# Substitutions in a minibinder against a Bacteroides DUF4304 protein

The target is a DUF4304 domain-containing protein from Bacteroides.

Target sequence: MKEQMKRIMTILSERLDKYGFKKKGYNYFVRMADEKTIQNIGFSIATHGEKHAFYLSPSPGIVYKDVSELEIQLRNLGVSKYPDYVGAMLCSPIGYLMPARDYIEWKFMLSEDNIAEEVNAMADAIIEYGIPYMEKLVDRDEVVYGMEIGKYGGAREFVLPILHYLRGNSQRALECINEFIKKFSATSHLEDYEADVLKRLLGENDRLYEINNNGLKSYLDFADNFKQMMNCHDR

Starting binder sequence: GPFFPIIILPPDEPFDEEDLAEMAAQNAAWGADEMGGLSPELLERLEAALLRALKDKEKRAGLQSPRQILEFLKRVARGEVPQ

Co-folded model of the target and the binder:
Amino acid sequence: MKEQMKRIMTILSERLDKYGFKKKGYNYFVRMADEKTIQNIGFSIATHGEKHAFYLSPSPGIVYKDVSELEIQLRNLGVSKYPDYVGAMLCSPIGYLMPARDYIEWKFMLSEDNIAEEVNAMADAIIEYGIPYMEKLVDRDEVVYGMEIGKYGGAREFVLPILHYLRGNSQRALECINEFIKKFSATSHLEDYEADVLKRLLGENDRLYEINNNGLKSYLDFADNFKQMMNCHDR
Amino acid sequence: GPFFPIIILPPDEPFDEEDLAEMAAQNAAWGADEMGGLSPELLERLEAALLRALKDKEKRAGLQSPRQILEFLKRVARGEVPQ
């Protein structure tokens, strides 16, 4: 797989260099839209149980460096171990951007010589559907509006309050946080079957409560840190 | 949080440790998001456990789908996977 991935990324680099994208790490292409805005393409890799093949799916996306820095700080994340281009604030698997509106993959054998047609088909999809999507995501007004109406998936619960705060709308940021606290409070419980299995296997309520409430606890910690940050700046 | 692509490796392919560590970190971050977010300490445990499993060809053979990866990470979070 590693040698085939190297060959695939070389062909993609030749196609995407014209658009300013550079290969980064094992499975990324990156372009700086501006000093604070990274457009990235991360590749998911699957085998589907096949021993001699793998499947690639590109996920074009975006990082706002100022948003990412606050999210890491306010969530107390260890992601400072990762390059700033790894991950995405928002992304979509390429197939949901294409007319099919479905998950799309490109298949490669581990040891085949003739890959150029398949790689160029994947590059064509990135150029036609991925690049316009990433260009649209540079517009912060569009991203804020889209997150407000639920147009985008992902971690909007953390990003949307931060975006409102950075735009000087601290009241809307707090309203978003309160709405998301209600959402996490309603959805913090495991399914009854899973809870029973965990109790039997772990034998302790403390481990079960940690798992059941980990998302809510993490969001409450974020919300508390957010309010502390705002109080310092309001003074 | 950051969105990570899922990386599934062929069970018998050799990889250097730096590539495996990057893949384990990306998959652990993905799995943490699927579980509703996790503490930094728990996320580090998921990364370490997944890296160890990816180095072991037999264990890697059980990590061939997003569902299998998520179930493994749930077991790690429950303390069911040896260090």

Every structure and binding effect described here is a computational prediction, not a measurement.

## Design 1: I7P

Binder residue I7 lies in a β-strand and packs against target I45. Replacing it with proline is predicted to be damaging, so the starting sequence remains the parent, the best design so far.

The variant cannot be placed reliably on the target. Its neighbours I6 and I8 both form backbone hydrogen bonds with target I45 in the parent, and proline, with its constrained backbone, probably distorts this pairing.

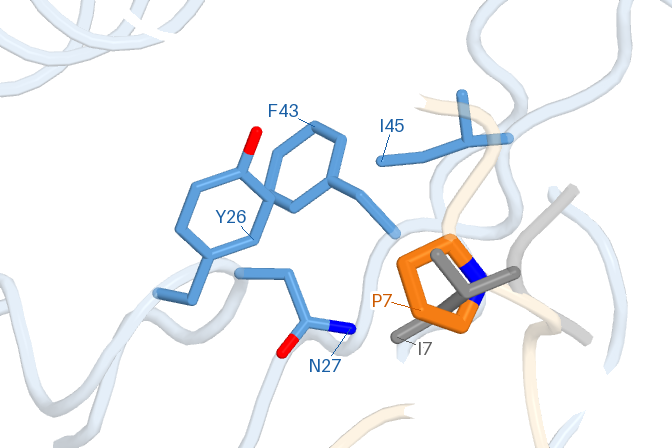
I7P laid onto the parent's pose, with the old side chain in gray, the new one in orange, and target Y26, N27, F43 and I45 in blue. Each close-up shows one of several predicted models, with close polar atoms joined by dashes; the discussion ignores those that don't recur across predictions.

## Design 2: P5F

In the loop just before the strand, binder P5 rests against target Y28, G42, F43 and S44. Phenylalanine here is predicted to be damaging, and the parent is kept.

No dependable bound structure emerges. A site that fits the compact proline ring may lack room for a large aromatic group, and the loop may also need proline's rigidity.

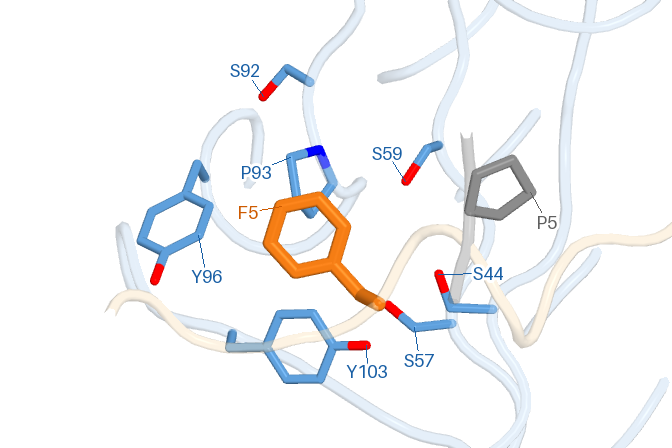
P5F laid onto the parent's pose, with target residues including S44, S57, S59 and Y96.

## Design 3: D19E and M23V

Both substitutions fall in the binder's first helix, where D19 forms a salt bridge with target K2 and M23 leans on target Y26. Together they are predicted to be strongly advantageous, and this design becomes the parent.

E19 packs against target K2 and Y26 in place of the salt bridge, while V23 stays on Y26. Binder I7 gains contacts with target Y26 and N27, and binder F3 with target L90, although the binder's I6 backbone loses a hydrogen bond to target S44. The shorter valine may let helix and strand close around Y26, but this design alone cannot separate the two substitutions.

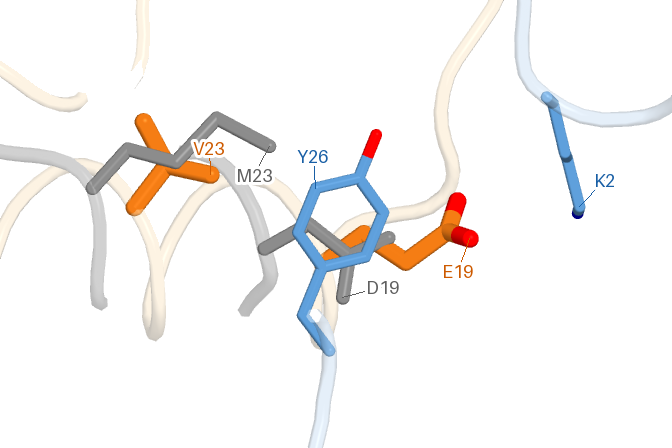
D19E and M23V with target K2 and Y26.

## Design 4: G36E

G36, in a binder loop, only grazes target R75 and S218. The prediction for glutamate is strongly damaging, so glycine stays.

E36 makes marginal contact with target N212 and N213. Farther away, binder D16 loses its salt bridge to target K2, which binder E13 now engages, and binder P10 leaves target T47. The loop may need a backbone shape that glycine adopts easily, so that adding a side chain shifts the binder.

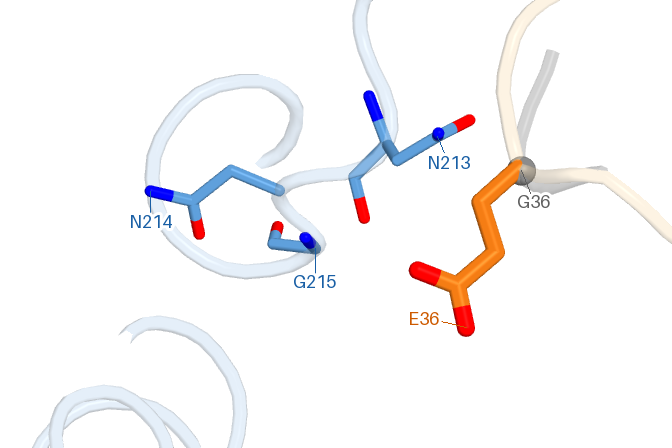
G36E with target N213, N214 and G215.

## Design 5: E22R and L42E

Binder E22, in the first helix, lies against target G25 and Y26 and hydrogen-bonds to the Y26 backbone. L42, in the binder's second helix, has no consistent target contact. Changing them to arginine and glutamate, respectively, is predicted to be severely damaging, and neither substitution is kept.

The binding mode becomes uncertain. Arginine cannot accept a hydrogen bond as glutamate does, and a charge at position 42 could disturb the binder's own hydrophobic packing. Either or both could be responsible.

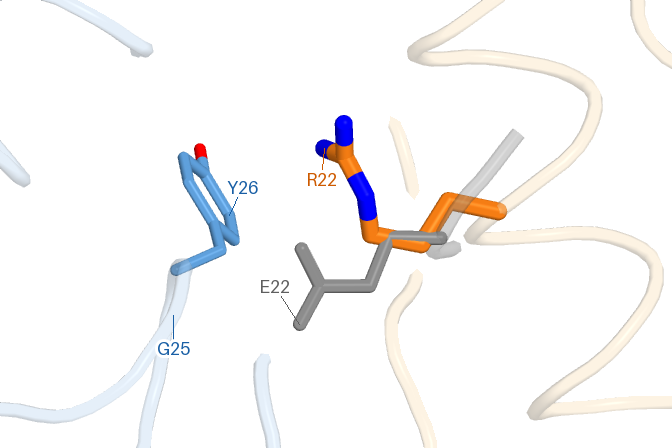
E22R with target G25 and Y26.

## Design 6: I8L

Binder strand residue I8 pairs its backbone with target I45 and packs against target A46 and T47. Its isomer leucine is predicted to be strongly damaging, and the parent stands.

L8 keeps the backbone bond but contacts target I45 and A46 rather than A46 and T47. Binder F3 also loses target L90, and binder E19 loses target Y26. Isoleucine branches at its β-carbon, which favors strand geometry, so moving the branch outward plausibly changes how the strand sits.

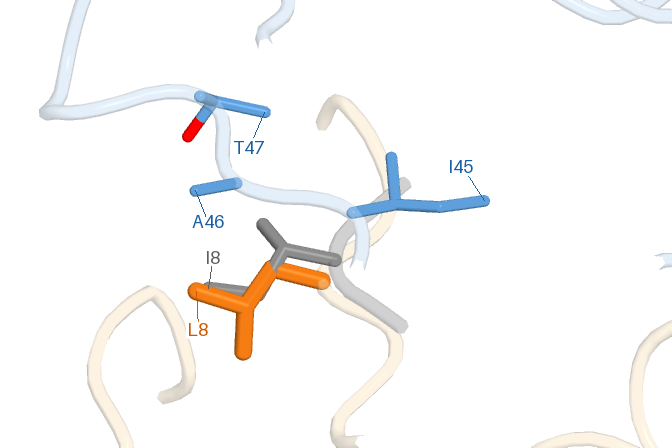
I8L with target I45, A46 and T47.

## Design 7: F4Y

F4, in the binder's N-terminal loop, covers target V86 and G87. Adding a hydroxyl to make tyrosine is predicted to be advantageous, and F4Y is carried forward.

Y4 touches the same residues, and the gains appear elsewhere. The backbones of binder G36 and L38 hydrogen-bond to target R75 and G78, respectively, and binder P40 meets target L77. Tyrosine may help seat this second patch, though its own contacts do not show how.

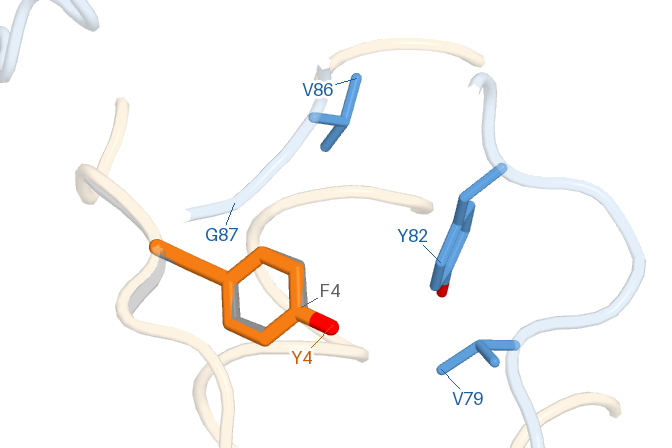
F4Y with target V79, Y82, V86 and G87.

## Design 8: P2R

Near the binder's N-terminus, P2 only brushes target E71, G87 and A88. Arginine is predicted to be advantageous here, making this design the new parent.

R2 forms hydrogen bonds with target S68 and the backbone of target V86. Its long side chain, tipped with hydrogen-bond donors, seems to reach polar groups that proline leaves unused.

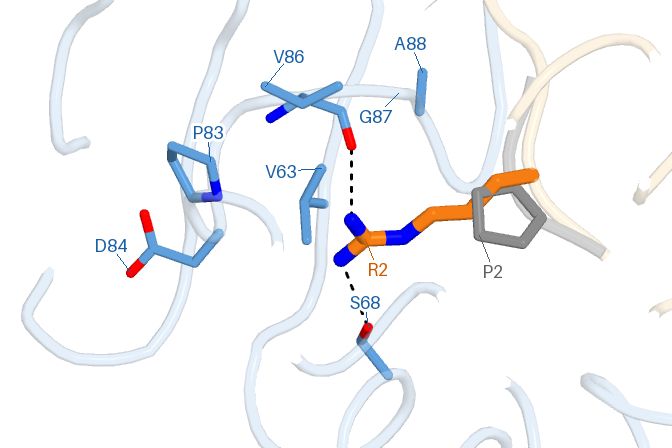
P2R with target residues including S68, D84, V86 and A88.

## Design 9: L38M

Binder loop residue L38 makes a backbone-to-backbone hydrogen bond with target G78. Methionine is predicted to be tolerated, with no clear change, so the parent keeps leucine.

M38 makes the same bond. Because the contact runs through the main chain, exchanging similar hydrophobic side chains probably matters little.

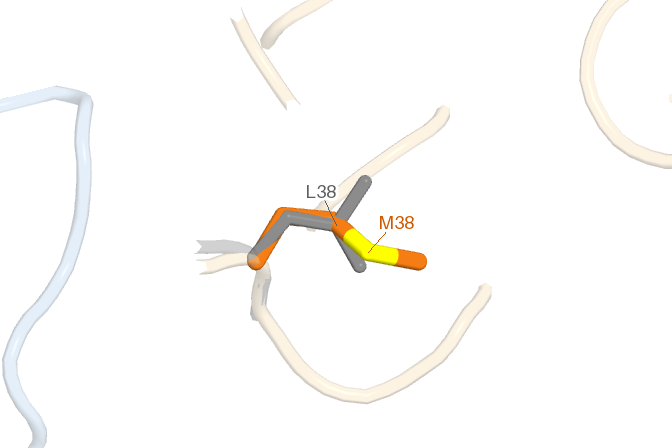
L38M, with no target residue close enough to be drawn.

## Design 10: S39P

S39 precedes the binder's second helix and lightly touches target N76 and G78. The predicted effect of proline is neutral, and the substitution is not adopted.

P39 packs against target Y209. The loop apparently accepts the rigid ring, but an added contact need not improve a design.

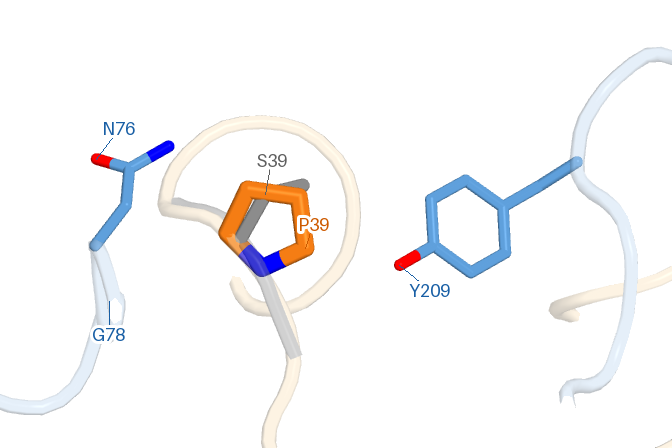
S39P with target N76, G78 and Y209.

## Design 11: Y4H

The parent's Y4 lies over target V86 and G87. Histidine in its place is predicted to be damaging, so tyrosine is retained.

H4 keeps both contacts, yet binder L43 separates from target Y82 and binder E47 loses a salt bridge with target K81. New packing by binder I8 and Q26 does not appear to compensate. The smaller, more polar ring may be less able to support the second helix's position on the target.

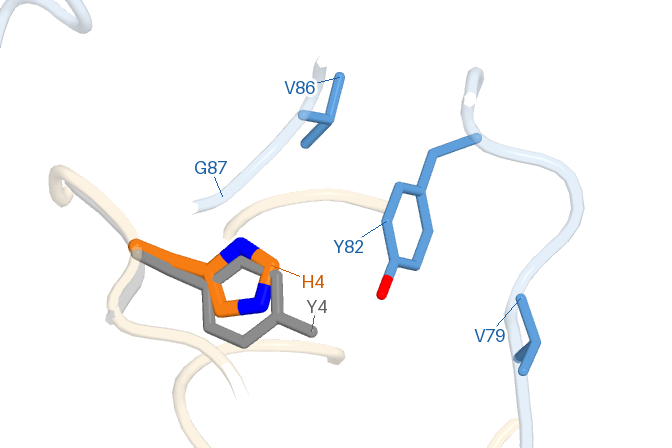
Y4H with target V79, Y82, V86 and G87.

## Design 12: I8D

Aspartate replaces binder I8, which bonds to the backbone of target I45 and rests on target A46 and T47. The substitution is predicted to be strongly damaging and is dropped.

D8 preserves these contacts and even adds a hydrogen bond to the T47 backbone, while binder I7 loses target N27. The new bond probably cannot repay the cost of partly burying a charge. Like leucine, aspartate also lacks the β-branch that appears to suit this position.

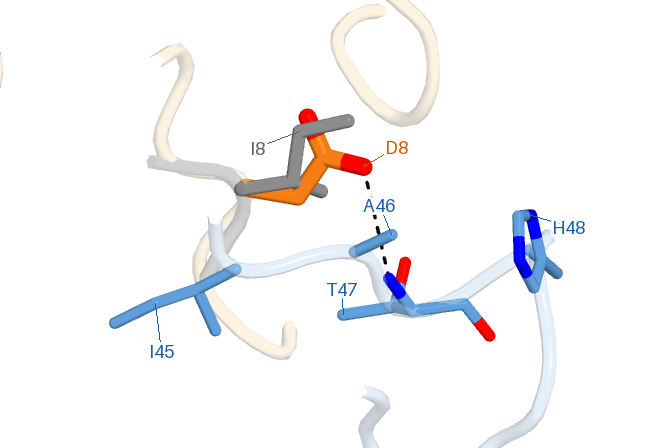
I8D with target I45, A46, T47 and H48.

## Design 13: I7V

In the current parent, I7 touches target Y26, N27 and I45. Shortening it by one carbon to valine is predicted to be severely damaging, and isoleucine remains.

V7 still reaches target Y26 and I45 but not N27. Among other shifts, binder F3 loses target L90 and binder P10 loses target T47. Valine suits strands well, so the likely problem is that it fills the space incompletely.

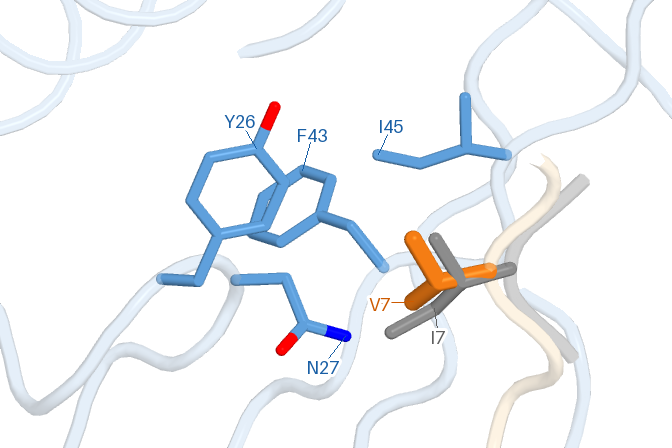
I7V with target Y26, N27, F43 and I45.

## Design 14: E19D

Binder E19, which packs against target K2 and Y26, returns to the starting aspartate. This reversal is predicted to be tolerated, with essentially no change, and the parent keeps glutamate.

D19 touches only target Y26, while binder D16 now packs against target K2. Since either acid serves in this background, M23V probably supplies most of the gain in design 3.

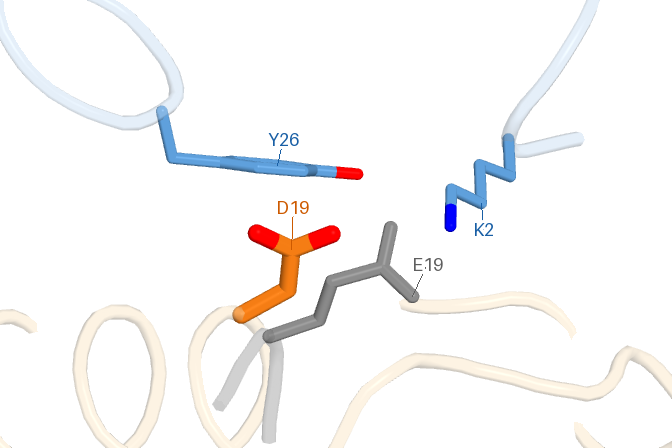
E19D with target K2 and Y26.

## Design 15: I7P and V23M

Proline replaces binder I7, which contacts target Y26, N27 and I45, and methionine replaces binder V23, which also contacts Y26. In combination they are predicted to be strongly damaging, leaving the parent unchanged.

No reliable placement on the target is found. As in design 1, proline probably disrupts the strand. Losing V23 may add to the harm, but its share is not isolated.

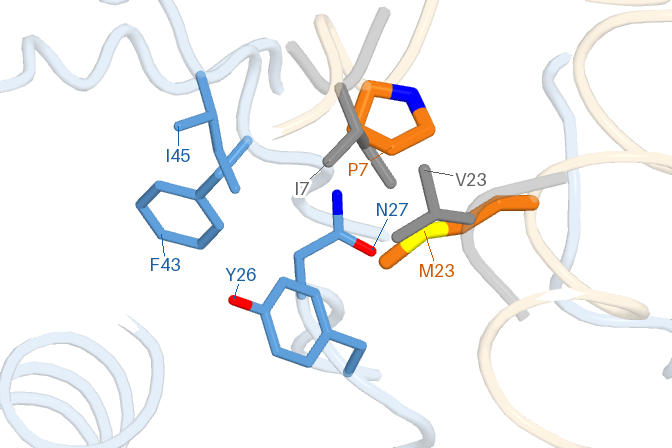
I7P and V23M laid onto the parent's pose, with target Y26, N27, F43 and I45.

## What the target wants from a binder

The best design overall is design 8, which carries P2R, F4Y, D19E and M23V. Together these are predicted to be strongly advantageous over the start, and the interface is modelled with confidence.

Final binder sequence: GRFYPIIILPPDEPFDEEELAEVAAQNAAWGADEMGGLSPELLERLEAALLRALKDKEKRAGLQSPRQILEFLKRVARGEVPQ

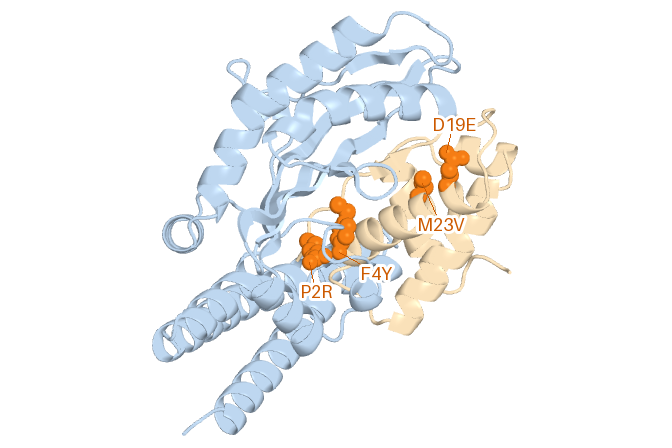
The whole final complex, with the target in pale blue, the binder in pale orange, and side chains that differ from the start as orange spheres.

The predictions favor a binder strand, residues 6 to 8, paired with the target backbone at I45. Isoleucine is preferred at both 7 and 8, apparently for its combination of hydrophobic bulk and β-branching. Ahead of the strand, they favor a long hydrogen-bond donor, arginine, at binder position 2, tyrosine over phenylalanine or histidine at 4, and compact proline at 5.

Around target Y26, the favored binder helix has an acidic residue at 19, a small hydrophobic valine at 23 and its original glutamate at 22. A second patch, along target R75 to Y82, does better with glycine than glutamate at binder position 36, but accepts methionine at 38 and proline at 39.

The predictions argue against proline or valine at binder position 7, leucine or aspartate at 8, a bulky phenylalanine at 5, and E22R combined with L42E. In the strand, even conservative substitutions are predicted to be costly.